The target is a response regulator from an uncultured Acetatifactor sp., possibly just one domain of it.

Target sequence: MYDFAKEIIRGNSMYNIGICDDGKNTCAAIEEMILQYAEKNKFRMDIQVWYAGEELCQYLEQGGHLDILFLDIELIKLTGIEVGDFIRNGMENRGMQIIYISGHSAYAQKLWC

Starting antibody Fv, numbered sequentially along each chain: VH: EVQLQESGAELMKPGASVKISCKATGYTEGRYFIEWIKQRPGHSLEWIGEIDHKYGITYYNEKVKGKVTFTADASSNTAYMQLSSLTSEDSAVYYCARVQNQNSYWGQGTTLTVSS VL: DIELTQSPATLSVTPGDSVSLSCRASQSIGNKLHWYQQKSHESPRLLIKYTSTLASGIPSRFSGSGSGTDFTLSINSVETEDFGVYFCQQKNSLPLTFGGGTKLDIK

The predicted pose of the binder on its target:
């Protein structure tokens, strides 16, 4: 599990968290783990879920806000790498933390910077 | 479109308890929070707290610790706020607000009057 | 708790005027500042989220700006339906807090 303590200094902070994965059960599992972590550490997380990269990109283009995004690399139509590139280069958003997920393990986030 | 209907106005005596309901109608799928907000006449809005409707996780303003309890009934899409040991300082309009996808939708408000 | 100070408390204007309402936070809240409108005998309505993003259905004469501790709601060419009270809200830290409000009155 990603260590939110390194990203969140105060227990009263609210964070906007996105999850984008085409597997409904995977999204639910990730959401549940984030909520358990938040409750244990007294963080408030506003979690939103998308099942397609296109839907996430549309949300962001319309002014939607995210602090942290859990992003599946192996999305079907618009891949997670393409979504990450859109965020960093298309929108020039460098403040959003992107955490890539895959069935083999978490990958280094080469578009992170 | 989501609409929130709160229970009707309440006239209560000091020391009693009251339970205010907030029912969502329209499209109600997905994860959302129900927030509760107090507004006394001539005063600003005061956040009481919130409940995660899906998981039942609650967050309370420290100022209302021990006064307020949130519950929710997922099968009826209804959230509840119980206020205990009522005093005249609890007289206010109480709003519920559904927060989903960074939008908020507000109920019509419930007027609570506490008088002896 | 994060305190939000709104100014002015009351602003009297004629329809057609352009106005700016101020909200100042007691500590940095990044861009996590939202604006609500409350008309007489109505519940509040979300106008602007995250400093500058218009909520659905809100006319483009409304706009928001600022960051950190200083935020502004602007109304270009006030209309008669705009009169009421405007509240800012921070969603950076619990407890969530509102400003004291700015009443926009007809002159």
């Amino acid at each position: 599990m990603y260590d939110f303590a390194k990203e969140i200094i105060r227990g009263n902070s609210m964070y906007n968290i996105g999850i984008c994965d085409d597997g409904k059960n995977t999204c639910a599992a990730i959401e549940e783990m984030i909520l358990q972590y938040a409750e244990k550490n007294k963080f408030r997380m506003d979690i939103q879920v998308w099942y397609a990269g296109e839907e996430l990109c549309q949300y962001l283009e319309q002014g939607g806000h995210l602090d942290i995004l859990f992003l599946d690399i192996e999305l079907i139509k618009l891949t997670g790498i393409e979504v990450g590139d859109f965020i960093r280069n298309g929108m020039e958003n460098r403040g959003m933390q992107i955490i890539y997920i895959s069935g083999h393990s978490a990958y280094a986030q080469k578009l992170w910077c | 479109e989501v609409q929130l209907q709160e229970s009707g106005a309440e006239l209560m005596k000091p020391g009693a308890s009251v339970k205010i309901s907030c029912k969502a109608t329209g499209y109600t799928e997905g994860r959302y929070f129900i927030e509760w907000i107090k507004q006394r006449p001539g005063h600003s809005l005061e956040w009481i707290g919130e409940i995660d409707h899906k998981y039942g996780i609650t967050y309370y303003n420290e100022k209302v610790k021990g006064k307020v309890t949130f519950t929710a009934d997922a099968s009826s899409n209804t959230a509840y706020m119980q206020l205990s040991s009522l005093t005249s300082e609890d007289s206010a309009v109480y709003y519920c607000a559904r927060v989903q996808n960074q939008n908020s939708y507000w109920g019509q408000g419930t007027t609570l009057t506490v008088s002896s | 708790d994060i305190e939000l100070t709104q100014s002015p408390a009351t602003l009297s204007v004629t329809p057609g005027d352009s106005v700016s309402l101020s909200c100042r936070a007691s500590q940095s809240i990044g861009n996590k500042l939202h604006w609500y409108q409350q008309k007489s005998h109505e519940s509040p309505r979300l106008l602007i989220k995250y400093t500058s993003t218009l909520a659905s259905g809100i006319p483009s004469r409304f706009s928001g700006s600022g960051s950190g501790t200083d935020f502004t709601l602007s109304i270009n060419s006030v209309e008669t339906e705009d009169f009421g009270v405007y509240f800012c809200q921070q969603k950076n830290s619990l407890p969530l807090t509102f400003g004291g409000g700015t009443k926009l009155d007809i002159k």

All structures and effects on binding described here came from computation, not experiment.

VH Y55I/I57H was a probable improvement in binding to the target. In CDR-H2, VH I55 still packed on the target's helical L35. VH I57 had only grazed target E39, whereas histidine lay against it and formed a hydrogen bond, plausibly a better match for an acidic side chain. VH K54 also gained a salt bridge to target E31. This variant became the parent sequence.

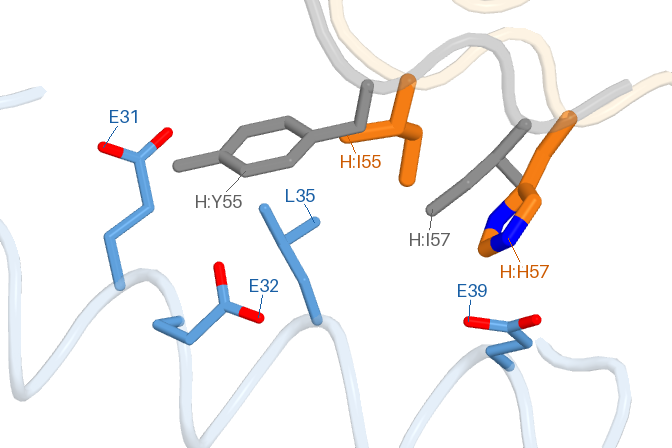
VH Y55I/I57H near target E31, E32, L35 and E39, with old side chains gray, new ones orange and target residues blue. Throughout, dashed lines are the polar contacts of just the one model drawn; only those that persist from model to model count as bonds in the text.

The predicted binding verdict on VH R31Q/V99T with VL S93P was much worse. VH R31, in CDR-H1, had hydrogen-bonded to the backbone of target M45, VH V99 had no stable contact, and VL S93 only brushed target N12 and S13. The variant could not be placed reliably on the target, leaving the cause open.

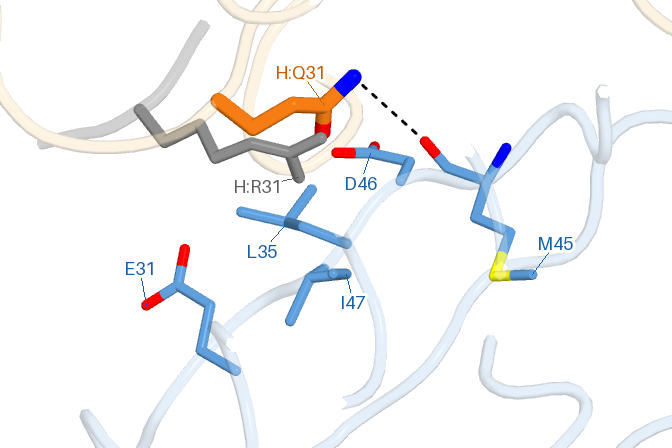
VH R31Q near target E31, L35, M45, D46 and I47.

Following VH R31Q with VL L54R, the complex was predicted to be far less stable. No dependable model emerged to show whether glutamine kept the bond to target M45. VL L54, in CDR-L2, had made no lasting contact, so its replacement offered no direct explanation.

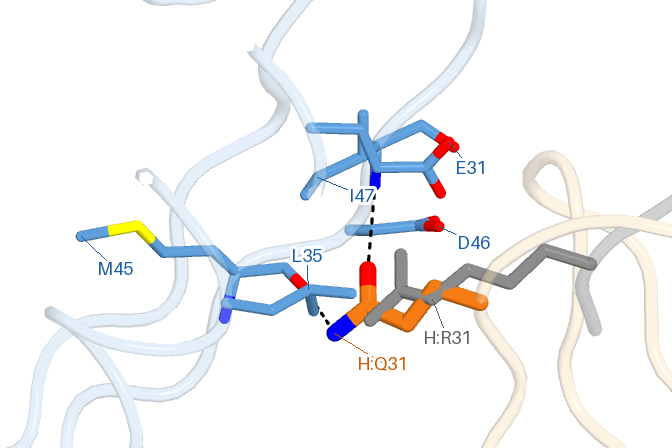
VH R31Q beside target E31, L35 and M45 to I47.

Predicted affinity following VH R31Q with VL S93P turned out much lower. VH Q31 kept the bond to the target M45 backbone and packed on L35, while VL P93 made no stable contact. VH I55 moved from target L35 to A38, VH K54 lost its salt bridge to target E31, and VL K32 lost its bond to the target M14 backbone. These wider shifts may have mattered more than the mutated side chains' own contacts.

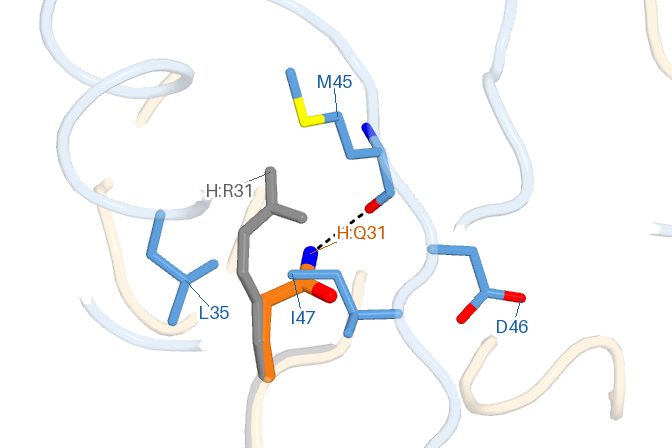
VH R31Q near target L35, M45, D46 and I47, with the old binder laid onto the new pose.

Next came VH I55Y with VL K91R/L94K, which tended to worsen predicted binding. VH Y55 still packed on target L35. In CDR-L3, VL K94 kept its backbone bond to target N12 but lost leucine's packing on R44, and VL R91 put a positive charge close to that same arginine. Repulsion may have contributed, along with loss of the salt bridge from VH K54 to target E31.

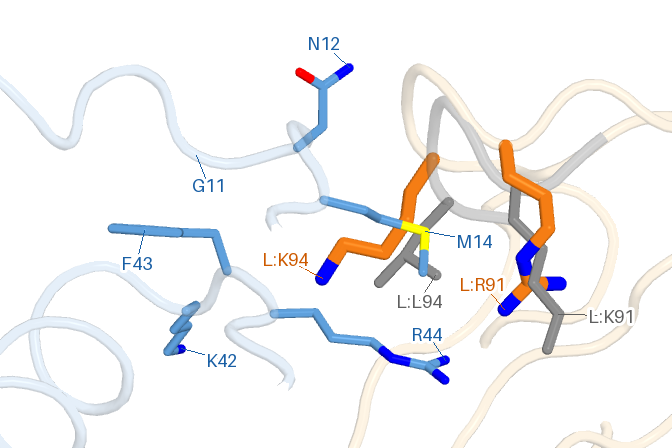
VL L94K/K91R near target G11, N12, M14 and K42 to R44.

Against the target, the VL Y50G/L96G variant was predicted to perform far worse than the parent sequence. VL Y50 had hydrogen-bonded to target N16 and packed on H65, while VL L96 had rested on target M14. Glycine has no side chain to do either job, which probably explains why no credible complex was found.

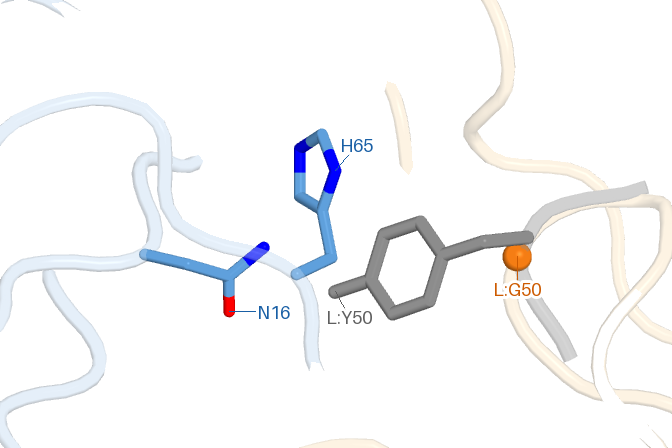
VL Y50G near target N16 and H65, with the variant laid onto the earlier design's pose.

VH R31Q/E50F/Y59M was a probable gain in binding. VH Q31 hydrogen-bonded to the backbone of both M45 and I47 in a target strand, as suits an amide that can donate and accept, and packed on target L35. VH F50 traded a salt bridge to target R44 for packing, plausibly favorable between an aromatic ring and arginine, and VH E35 also came against R44. VH M59 lay on target K42, where tyrosine had engaged F43 and R44.

No single mutation could take the credit, but R31Q, present in earlier setbacks, was evidently acceptable in this company. The variant became the parent sequence.

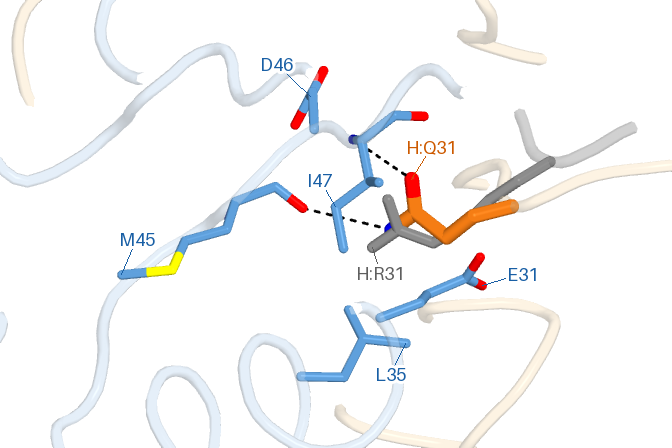
VH R31Q with target E31, L35, M45, D46 and I47.

For VH H57I/Q102V, the computed verdict on binding was sharply worse. VH H57 had packed on target E39. VH Q102, in CDR-H3, had packed on target N16 and H65 and hydrogen-bonded to target Y59 and the H65 backbone. The model gave no trustworthy pose, but valine's side chain cannot form such bonds, a likely part of the loss.

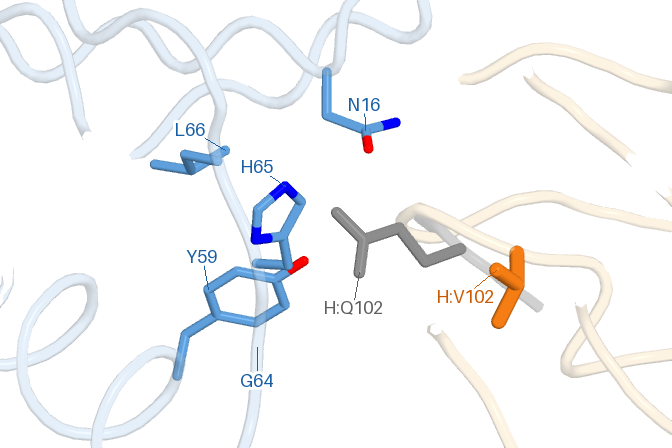
VH Q102V near target N16, Y59, G64, H65 and L66.

With VH F50D/I55V and VL N92P, the modelled complex was about as stable as before. VH D50 packed on target R44 and restored a salt bridge, and VH V55 still reached target L35. VL P92 gave up asparagine's bond to target N12 but made backbone bonds with S13 and M14. Gains and losses may have cancelled, and the parent sequence was kept.

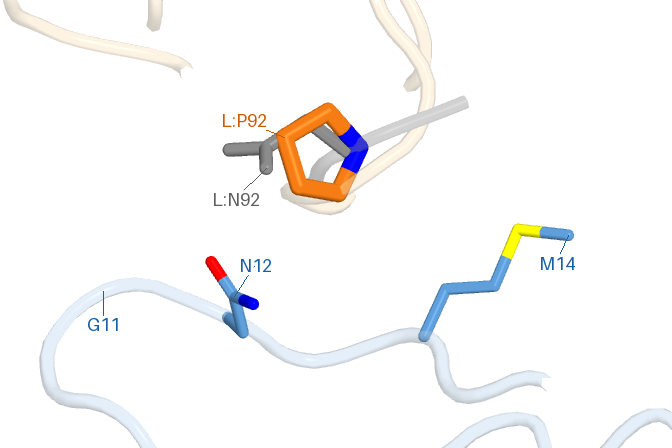
VL N92P near target G11, N12 and M14.

Expected affinity after VH H53M with VL S93P came out higher. VH 53 had no stable contact with either side chain, and VL P93 lost serine's bond to the target G11 backbone. Its neighbor VL N92, however, now packed on target N12 and hydrogen-bonded to the S13 and M14 backbone, while VL K91 no longer sat close to the like charge of target R44. Proline may have stiffened CDR-L3 in a useful shape, though only in this context, given the earlier losses that included it. This variant became the parent sequence.

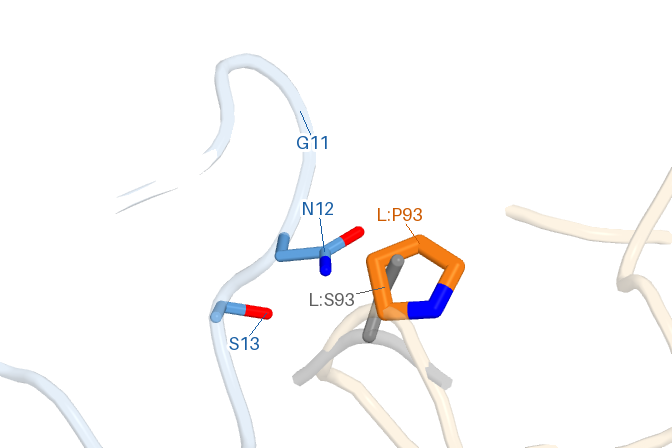
VL S93P near target G11, N12 and S13.

VH F50M/H57F tended to weaken predicted binding greatly. VH F50 had packed on target R44, and VH H57 had packed on target E39 and hydrogen-bonded to the F43 backbone. No reliable structure resulted. Methionine offers R44 neither a ring nor a negative charge, and phenylalanine lacks histidine's bonding nitrogens, so either could have been costly.

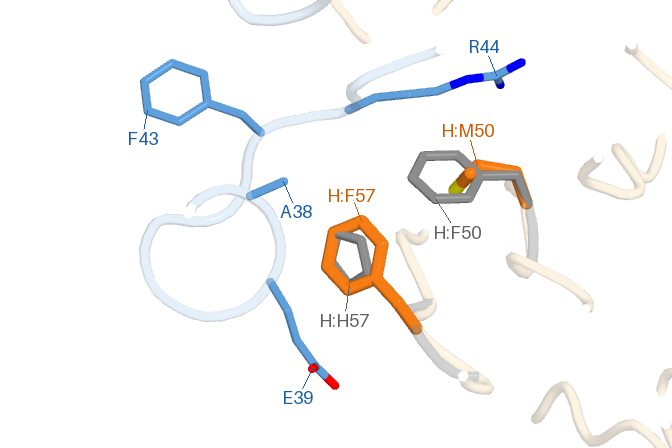
VH H57F/F50M near target A38, E39, F43 and R44, with the variant laid onto the earlier design's pose.

The VH K54R/H57K variant fell far below the parent sequence in predicted binding. VH K54 had packed on and formed a salt bridge with target E31, while VH H57 lay on target E39. Both replacements were positive and might have suited these glutamates, yet the complex could not be modelled with confidence. Matching charge was apparently not enough.

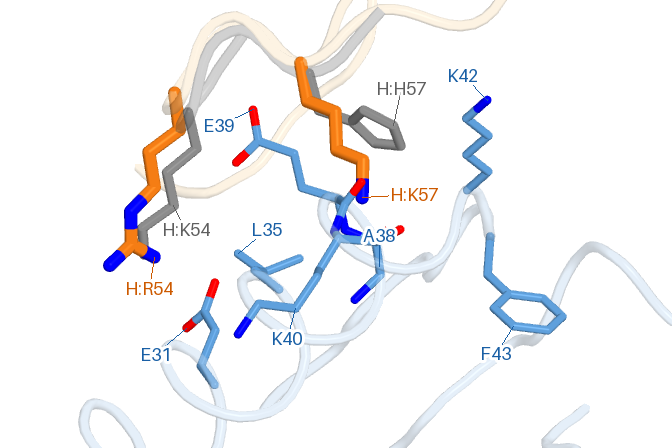
VH K54R/H57K near target E31, L35, A38, E39, K40, K42 and F43, with the variant laid onto the earlier design's pose.

VH K54Q/V99I/N101D was a probable severe impairment of binding. Glutamine removed the charge that paired with target E31. In CDR-H3, VH V99 had lightly touched target R44 and D46, and VH N101 had packed on target Q48. An aspartate near target D46 could be unfavorable, but there was no dependable pose in which to check this.

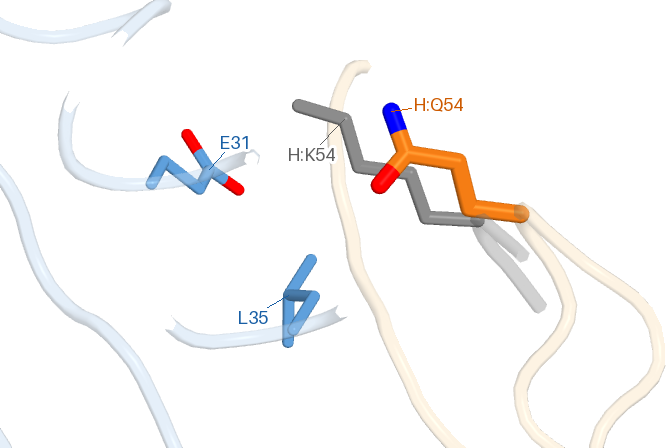
VH K54Q near target E31 and L35, with the variant laid onto the earlier design's pose.

The predicted verdict for VH F33W with VL K91G was much weaker binding. VH F33 had lain across target R44, M45 and D46, and tryptophan kept the first two but lost D46. VL 91 touched the target only lightly before and after. VH E35, K54 and M59 lost their packing on target R44, E31 and K42 respectively. Despite some new contacts, the larger ring or the glycine may have unsettled the fit.

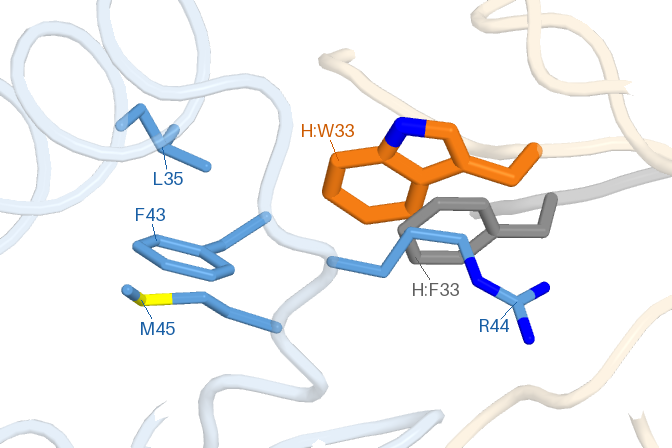
VH F33W near target L35, F43, R44 and M45, with the old binder laid onto the new pose.

Following VH F50L with VL Y50F, the complex was computed to be much less stable. Leucine replaced the aromatic ring on target R44, while VL F50 lacked the hydroxyl suited to bonding with target N16. No convincing pose was found. Both losses echoed earlier variants at these positions, though neither was tested alone.

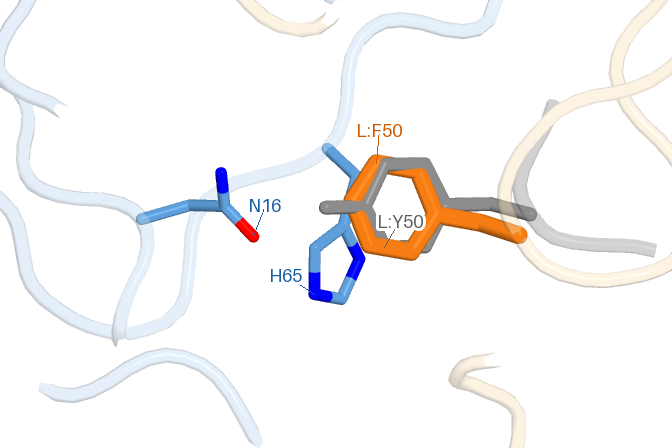
VL Y50F near target N16 and H65.

Predicted affinity with VH N101S and VL K32N turned out far lower. VH N101 had packed on target Q48, and VL K32, in CDR-L1, had formed a salt bridge with target D67. The variant's placement was uncertain, but serine has less reach and asparagine no charge, so both contacts were probably compromised.

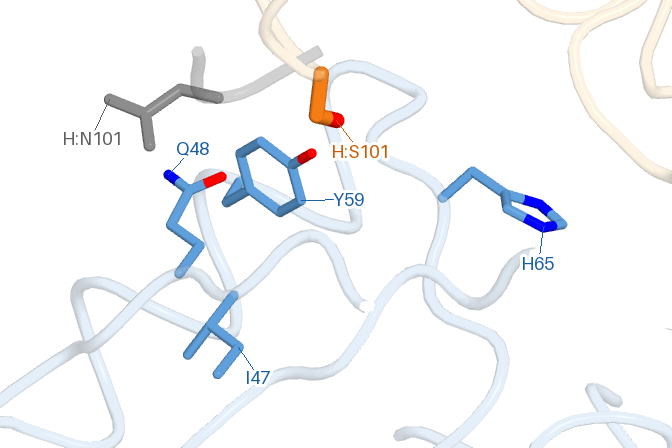
VH N101S near target I47, Q48, Y59 and H65, with the variant laid onto the earlier design's pose.

Then came VH Q102N with VL K91R, which substantially worsened modelled binding. The shorter VH N102 kept the bond to target Y59 and packed on G64, but lost the contacts with N16 and H65, suggesting that glutamine's length mattered. VL R91 packed on target M14 but again brought positive charge near R44.

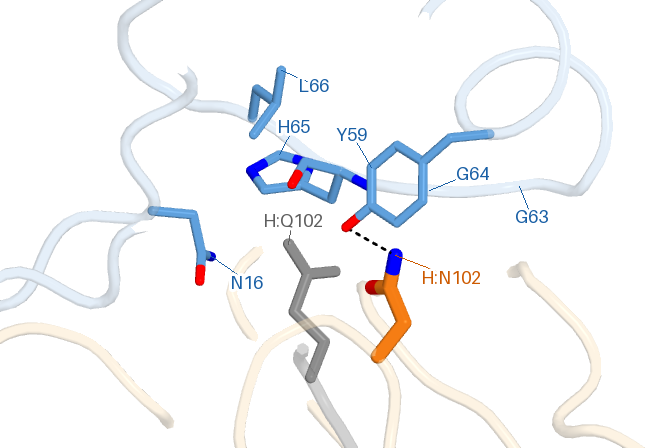
VH Q102N near target N16, Y59 and G63 to L66.

The variant carrying VH Q102S and VL N92T was predicted to bind far worse than the parent sequence. VL N92 had hydrogen-bonded to target N12 and the backbone of S13 and M14, while VH Q102 had spanned target N16, Y59 and H65. No reliable pose was obtained. Short hydroxyl side chains probably could not reproduce what these amides did.

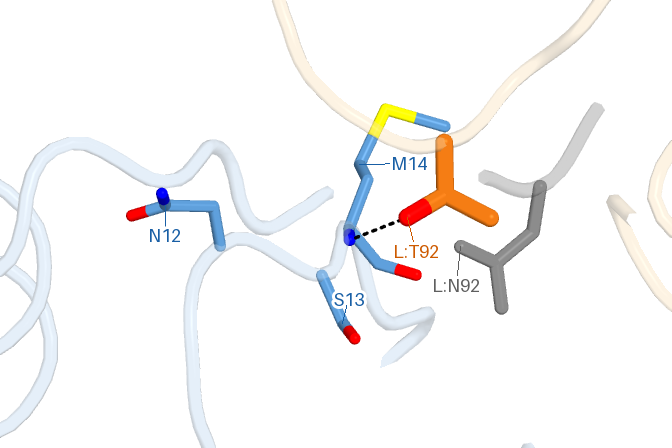
VL N92T near target N12, S13 and M14.

The best design carried VH R31Q/E50F/H53M/Y55I/I57H/Y59M and VL S93P. It was predicted to bind far better than the starting antibody, with a confidently modelled interface.

Final sequence: VH: EVQLQESGAELMKPGASVKISCKATGYTEGQYFIEWIKQRPGHSLEWIGFIDMKIGHTMYNEKVKGKVTFTADASSNTAYMQLSSLTSEDSAVYYCARVQNQNSYWGQGTTLTVSS VL: DIELTQSPATLSVTPGDSVSLSCRASQSIGNKLHWYQQKSHESPRLLIKYTSTLASGIPSRFSGSGSGTDFTLSINSVETEDFGVYFCQQKNPLPLTFGGGTKLDIK

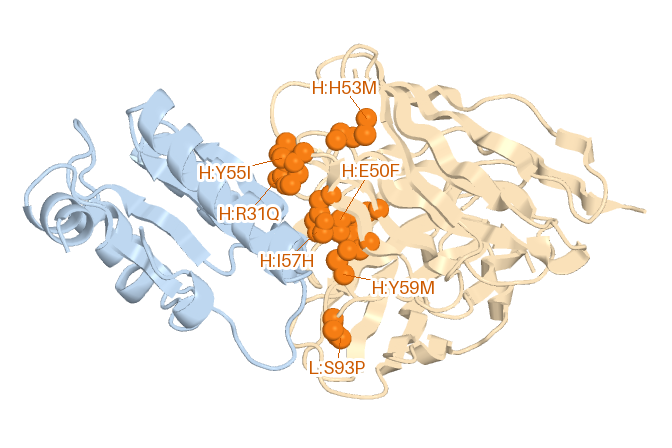
The whole final complex, with the target pale blue, the binder pale orange and side chains that differ from the start as orange spheres.

The predictions favor the following pattern, although every variant combined mutations and individual roles remain inferences. On the target strand from R44 to Q48, they favor phenylalanine at VH 33, amides at VH 31 and 101, and VH E35 paired with R44. VH 50 can meet that arginine with an aromatic ring or an acid. Along the target helix, they favor VH K54 for E31, a branched hydrophobic residue at VH 55 for L35, and VH H57 for E39.

Around target N16, Y59 and H65, the models prefer the reach of VH Q102 and the ring and hydroxyl of VL Y50, with VL K32 pairing with target D67. Target N12 to M14 is served by backbone hydrogen bonds and packing from VL N92 and L94, possibly helped by VL P93. The predictions argue against added positive charge near target R44, methionine or leucine at VH 50, shorter residues at VH 102, glycine in place of contacting side chains, and replacing VH K54 or H57.